# Designing a minibinder for a bacterial RimI-like acetylase

The target was a bacterial ribosomal protein S18 acetylase RimI-like enzyme.

Target sequence: MLLSRQATENDIDPLVALVTSAYRGDASREGWTTEAHLLEGQRIDADLLTADLDNPHGLVLVWVDQEATGEGAADAIVACCNLVRKPDGVAYFGMFAVSPGRQGAGLGKQILAEAERVAREEWSASALEITVLEPRSELLAFYDRRGFKATGSFVPFPYGDPRFGEPLRDDLRMVVMRKAL

Starting binder, 72 residues: KKERYDELLELARRFSAENPGYANDFTYLSAFINNAKNGRTDKAARYYRLAKKSDNEYVKELLKMTLEVIAQ

Every structure and binding effect described here is a computational prediction, not a measurement.

## Helices 1 and 2, with a visit to helix 3

Trial 1 made the replacement A23R in the binder's helix 2. With it included, the binder was predicted to underperform the starting design. Ala23 had made no steady contact, whereas the longer arginine reached Tyr92 on a target strand. The contacts did not explain why this extra reach came with a loss. The starting sequence remained the working design, the best so far and the basis for the next trial.

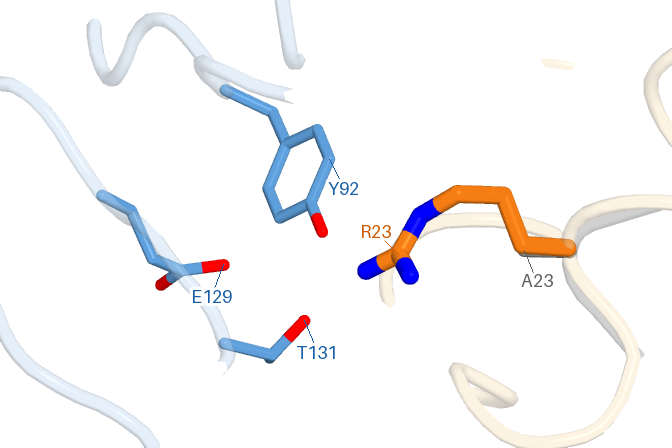
A23R near target Tyr92, Glu129 and Thr131, with the old side chain in gray, the new one in orange and target residues in blue. Dashes in these pictures mark polar contacts in a single prediction; the text follows the consensus of the predictions, so the two can differ.

Trial 2 paired R13S in helix 1 with T27V in helix 2, and the prediction placed it below the working design. The binder's Arg13 had lain against target His57 and Pro87 and hydrogen-bonded to the backbone of Lys86. The short serine only grazed that patch. Valine, similar in shape to threonine, kept position 27's contacts with target Leu48, Ala51 and Asp52. Shortening residue 13 was therefore the likelier cost, although the two edits were not tested separately.

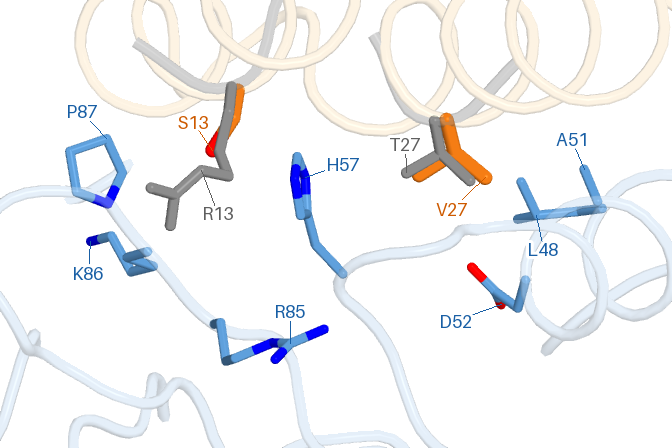
T27V and R13S with target Leu48, Ala51, Asp52, His57, Lys86 and Pro87.

Trial 3 introduced Y48K in helix 3, and predicted affinity decreased. Neither the tyrosine nor the lysine held a steady contact with the target, so the interface offered no explanation. The aromatic ring may have helped support the binder's own fold.

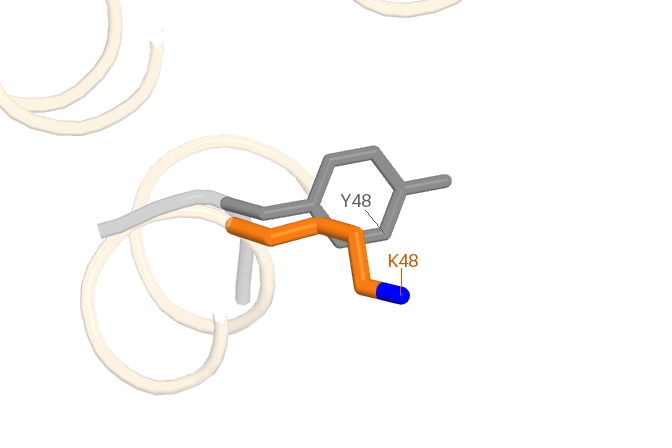
Y48K, with no target residue close enough to be drawn.

Trial 4 combined D25Q and Y28W in helix 2. In summary, it was a large predicted setback. The binder's Asp25 had no steady partner, but its Tyr28 had nestled among target Asp47, Leu48, Ala51 and Arg163, hydrogen-bonding to the arginine. The variant could not be placed on the target with confidence, so its contacts were unknown. Tryptophan is bulkier than tyrosine and lacks its hydroxyl, which might have spoiled the fit. Removing a negative charge at position 25 could also have mattered.

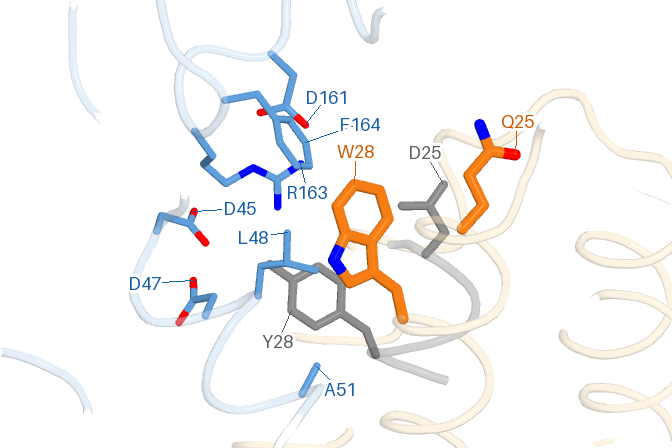
Y28W and D25Q with target Asp47, Leu48, Ala51, Arg163 and Phe164.

Trial 5 put R13Y and A17M into helix 1, and the computed binding verdict was much worse. The new Tyr13 kept the arginine's contacts and added target Arg85, including a hydrogen bond to its backbone. Met17 touched target Lys86 as well as Pro87, which the alanine had already reached. Farther away, the binder's Tyr47 stopped resting against target Asp54. Two larger side chains may have shifted the binder's seating, but the contacts did not account for so large a drop.

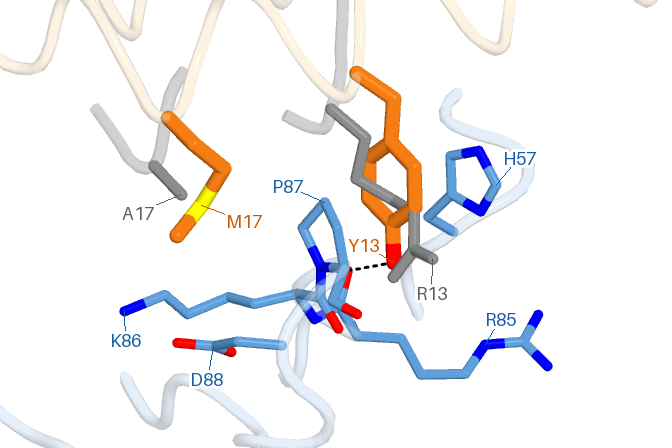
R13Y and A17M with target His57, Arg85, Lys86, Pro87 and Asp88.

## The connecting loop and the charged edge of helix 3

Trial 6 brought together G21L in the loop after helix 1, Y28W in helix 2 and K43R in helix 3. Carrying these, the binder was expected to fall far short of the working design. Its Gly21 had only brushed target Val155, while Lys43 had formed salt bridges with target Glu9 and Asp54. No reliable bound arrangement emerged for the variant. Y28W had now appeared in two such cases, making it a suspect, though the loss of a flexible loop glycine offered another explanation.

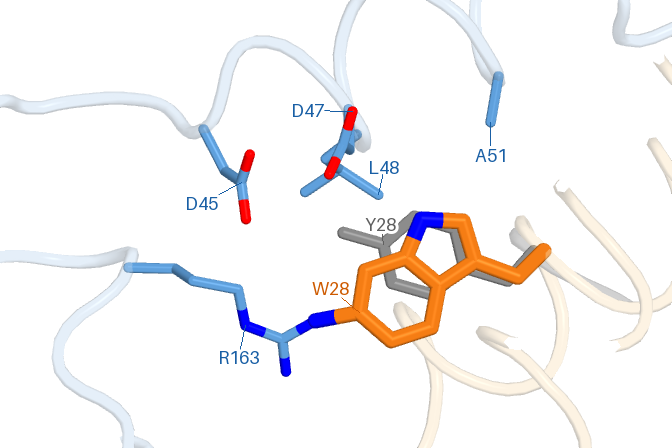
Y28W with target Asp45, Asp47, Leu48, Ala51 and Arg163.

Trial 7 made N35Y in helix 2 along with K43Y and R46H in helix 3. The modelled result stood far below the working design. The binder's Asn35 had lightly touched target Asp54, and its Lys43 and Arg46 had paired with the acidic target residues Glu9, Asp54 and Asp47. Again the variant's position on the target was uncertain. Tyrosine is uncharged and histidine mostly so, and losing both positive charges plausibly weakened attraction to this surface. All of the first seven variants were set aside.

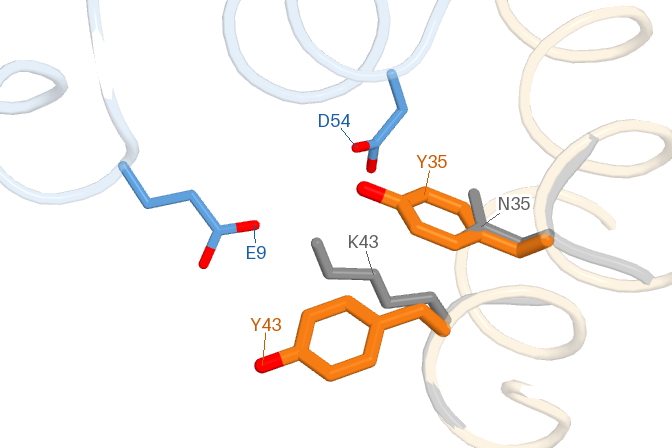
K43Y and N35Y near target Glu9 and Asp54, with the variant laid onto the earlier design's pose.

## Facing the target's strands and Phe164

Trial 8 combined S16W in helix 1, G21E in the loop and N24H in helix 2. With these replacements, predicted affinity increased. The binder's Ser16 had lacked a steady contact, whereas tryptophan spread across Val84, Lys86 and Tyr92 on the target's strands. His24 kept the asparagine's contacts with target Leu48 and Phe164 and added Arg163. Glu21 found no steady partner, and the binder's Tyr28 lost its hydrogen bond to target Arg163.

A broad ring suits a surface made of valine, tyrosine and the carbon stretch of a lysine, so Trp16 was a plausible contributor, though its share was not isolated. All three replacements entered the working design.

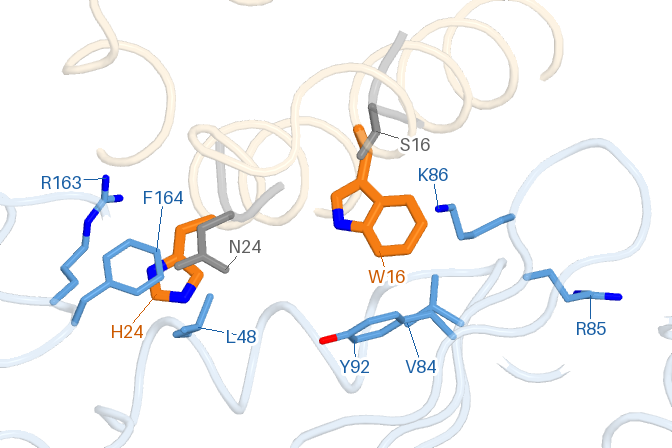
N24H and S16W with target Leu48, Val84, Lys86, Tyr92, Arg163 and Phe164.

Trial 9 placed L9F and R13Y in helix 1, and the overall prediction was a major setback. The binder's Leu9 had leaned on target Pro56, while Arg13 had touched His57 and hydrogen-bonded to the backbone of Arg85 and Lys86. The variant had no dependable docking position and was dropped. Two rings one helical turn apart may have been hard to accommodate. Both designs containing Tyr13 had fared very poorly, though each carried a second edit.

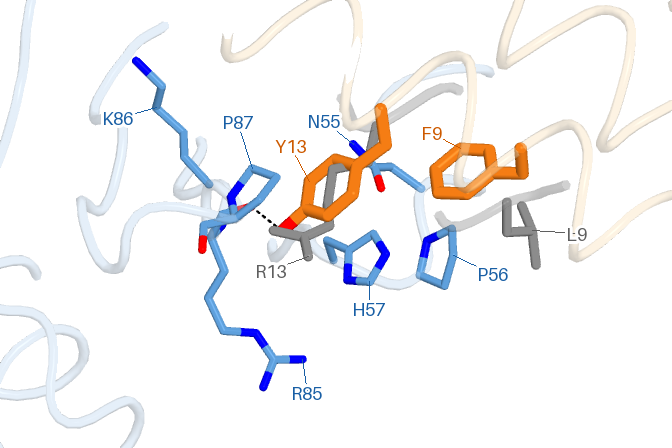
R13Y and L9F with target Pro56, His57, Arg85, Lys86 and Pro87.

Trial 10 joined P20M in the loop with A23R in helix 2. Its predicted binding verdict was improved. The binder's Pro20 had contacted only target Val155, but the flexible, nonpolar methionine reached Tyr92 too. Arg23 lay against target Phe164, where alanine had made no steady contact. Elsewhere, binder Arg14 and Ala31 gained contacts with target Pro87 and Asp54, respectively, while binder Arg13, Thr27 and Asn35 each lost an interaction.

A23R alone had been unfavorable in trial 1, when it met target Tyr92. With Trp16 and Met20 now covering that residue, the arginine may have found a more suitable partner, or Met20 may simply have outweighed its cost. Both replacements were carried forward.

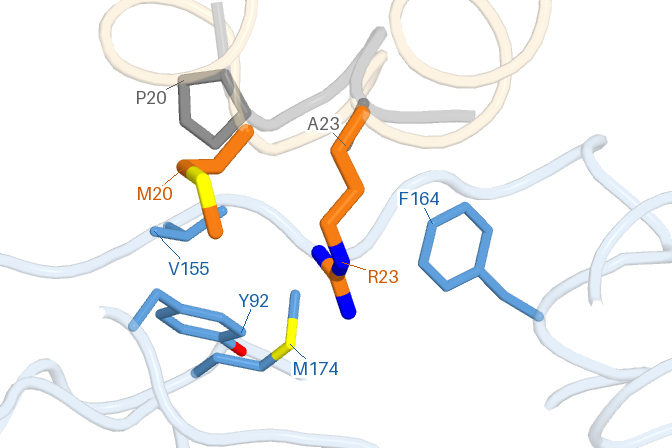
P20M and A23R with target Tyr92, Val155, Phe164 and Met174.

## Around target Asp52 and Asp54

Trial 11 made M20Q in the loop, N34H in helix 2 and Y47A in helix 3. With all three included, the binder was predicted to track the working design closely. Gln20 kept target Val155 but lost Tyr92, and His34 stayed against target Pro56 without the asparagine's hydrogen bond to the Asp54 backbone. Ala47 gave up all of the tyrosine's contacts with target Thr50, Ala51 and Asp54.

New hydrogen bonds from binder Arg13 and Asn35 may have compensated, although binder Arg23 also left target Phe164 and approached the like-charged Lys86. The working design was unchanged, but its Tyr47 looked less essential than its contacts had suggested.

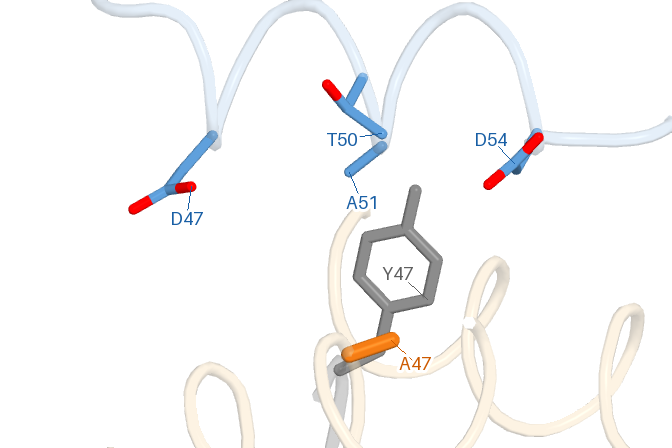
Y47A with target Asp47, Thr50, Ala51 and Asp54.

Trial 12 changed that helix 3 position alone, with Y47H, and the prediction put it above the working design. Histidine kept the contacts with target Thr50 and Ala51 and the hydrogen bond to Asp54. It lost the tyrosine's bond to the Thr50 backbone and its close packing against Asp54, while the binder's Asn35 regained a hydrogen bond to that aspartate.

The smaller ring may have left room for both binder residues to engage target Asp54. Consistent with this, the Asn35 bond had also returned in the Ala47 variant, which could not supply a bond from position 47 itself. Y47H joined the working design.

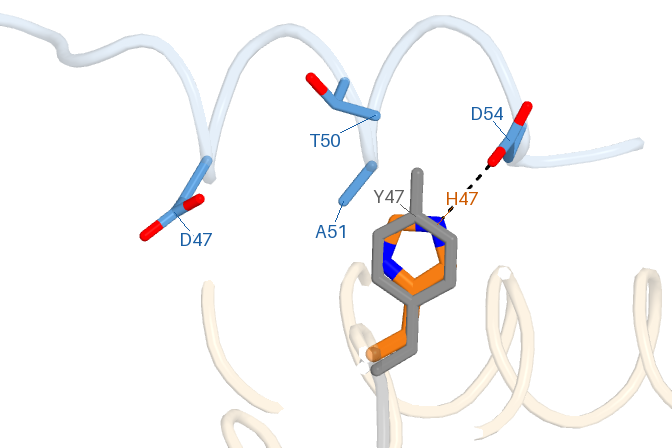
Y47H with target Asp47, Thr50, Ala51 and Asp54.

Trial 13 introduced T27K and N35Y in helix 2, and expected affinity fell. Lys27 formed a salt bridge with target Asp52 but lost the threonine's contact with Ala51. Tyr35 still hydrogen-bonded to target Asp54, and also lay against it and bonded to the Thr50 backbone. Meanwhile, binder Leu9, Ala17 and Tyr28 each lost a contact, though Tyr28 gained others. The longer side chains may have won local interactions at the expense of the wider fit, and neither was kept.

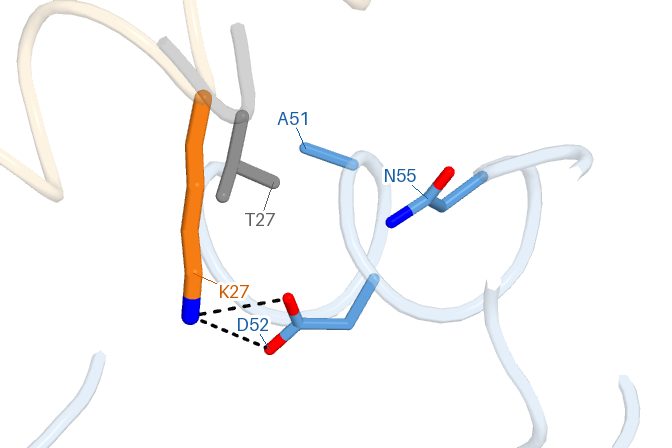
T27K with target Ala51, Asp52 and Asn55.

## Helix 1 and the contacts flanking it

Trial 14 combined A17M in helix 1 with D25N and N34I in helix 2. Taken together, they were a predicted setback. Met17 added target Asp88 to the alanine's contacts with Lys86 and Pro87. The binder's Asp25, by now in a salt bridge with target Arg163, became a neutral asparagine offering only a hydrogen bond. Ile34 stayed against target Pro56, but its nonpolar side chain could not bond to the Asp54 backbone. Binder Arg23 also came close to the like-charged target Arg43. Weaker polar pairing was a plausible cause, though no single edit could be blamed.

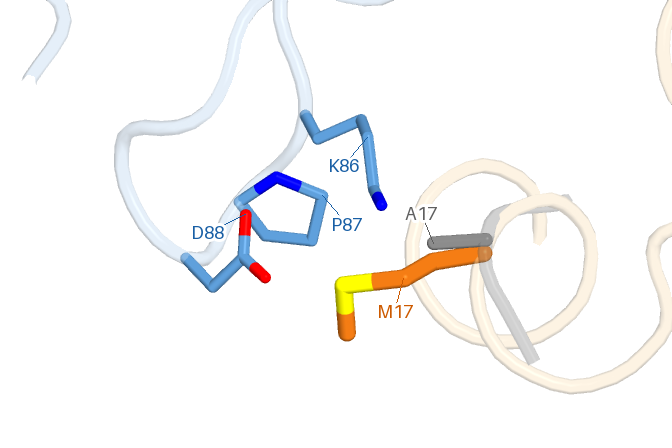
A17M with target Lys86, Pro87 and Asp88.

Trial 15 made R13M in helix 1, R49E in helix 3 and Y58Q in helix 4. The modelled binding verdict was worse. Met13 touched target His57, Val84 and Pro87 but lacked the arginine's hydrogen bond to the Lys86 backbone. Binder Ala17, Met20 and Ala31 each lost a contact too. Positions 49 and 58 had no steady target partners before or after, so any effect from them was probably indirect. As in every earlier trial that replaced Arg13, the variant was not kept.

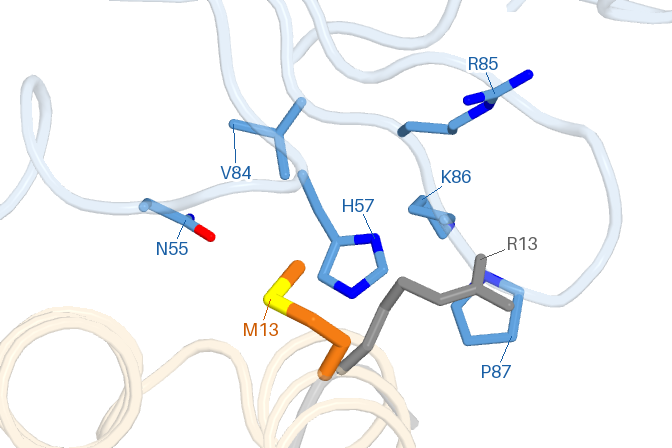
R13M with target His57, Val84, Arg85, Lys86 and Pro87.

Trial 16 combined L9A in helix 1 with K43G and L50N in helix 3. With these in place, the binder was expected to perform about as well as the working design. Ala9 only skimmed target His57, where leucine had covered both Pro56 and His57. Gly43 lost the salt bridges to target Glu9 and Asp54. Asn50 turned the leucine's contact with target Asp47 into a hydrogen bond, and binder Tyr28 and Arg46 drew against that same aspartate.

Those gains may have offset the losses. The result also suggested that losing Lys43 was not enough by itself to explain trial 7. The working design stayed as it was.

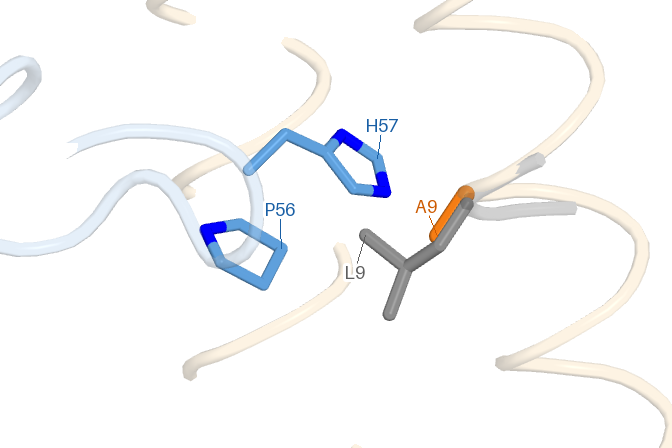
L9A with target Pro56 and His57.

## What this target wants from a binder

The best design came from trial 12 and carried S16W, P20M, G21E, A23R, N24H and Y47H. It was predicted to bind far better than the start, with a confidently modelled interface.

Final binder: KKERYDELLELARRFWAENMEYRHDFTYLSAFINNAKNGRTDKAARHYRLAKKSDNEYVKELLKMTLEVIAQ

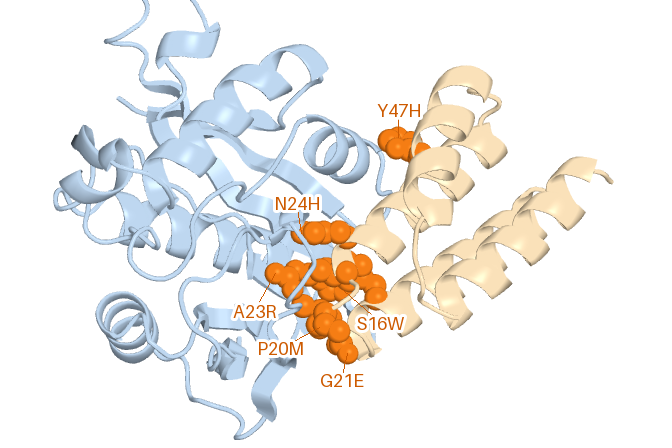
The whole final complex, with the target in pale blue, the binder in pale orange and side chains that differ from the start as orange spheres.

Along the target's strands, the predictions favored a large aromatic at binder position 16 and a flexible nonpolar side chain at 20, together covering target Val84, Lys86, Tyr92 and Val155. Both arrived with other edits, and Gln20 was tolerated in one combination. Nearby, the preferred design kept Arg13 bonded to the target backbone and a small alanine at 17.

At the center, the predictions favored binder His24 and Tyr28 over target Leu48, a compact Thr27 beside target Ala51, and an acidic Asp25 opposite target Arg163. Binder Arg23 against target Phe164 belonged to the best design, but had been unfavorable when added alone to the start.

Around target Asp54, they favored modestly sized hydrogen-bond donors at binder positions 34, 35 and 47, with His47 the only improvement traced to a single replacement. Binder Arg46 and Lys43 complemented the acidic edge, although Lys43, like Leu9, could be given up in one combination.

The predictions discouraged designs that replaced Arg13, carried Trp28, Met17 or Tyr35, or removed both positive charges at 43 and 46, though all of that evidence came from combined edits. They also favored keeping the binder's Tyr48, even though it made no steady contact with the target.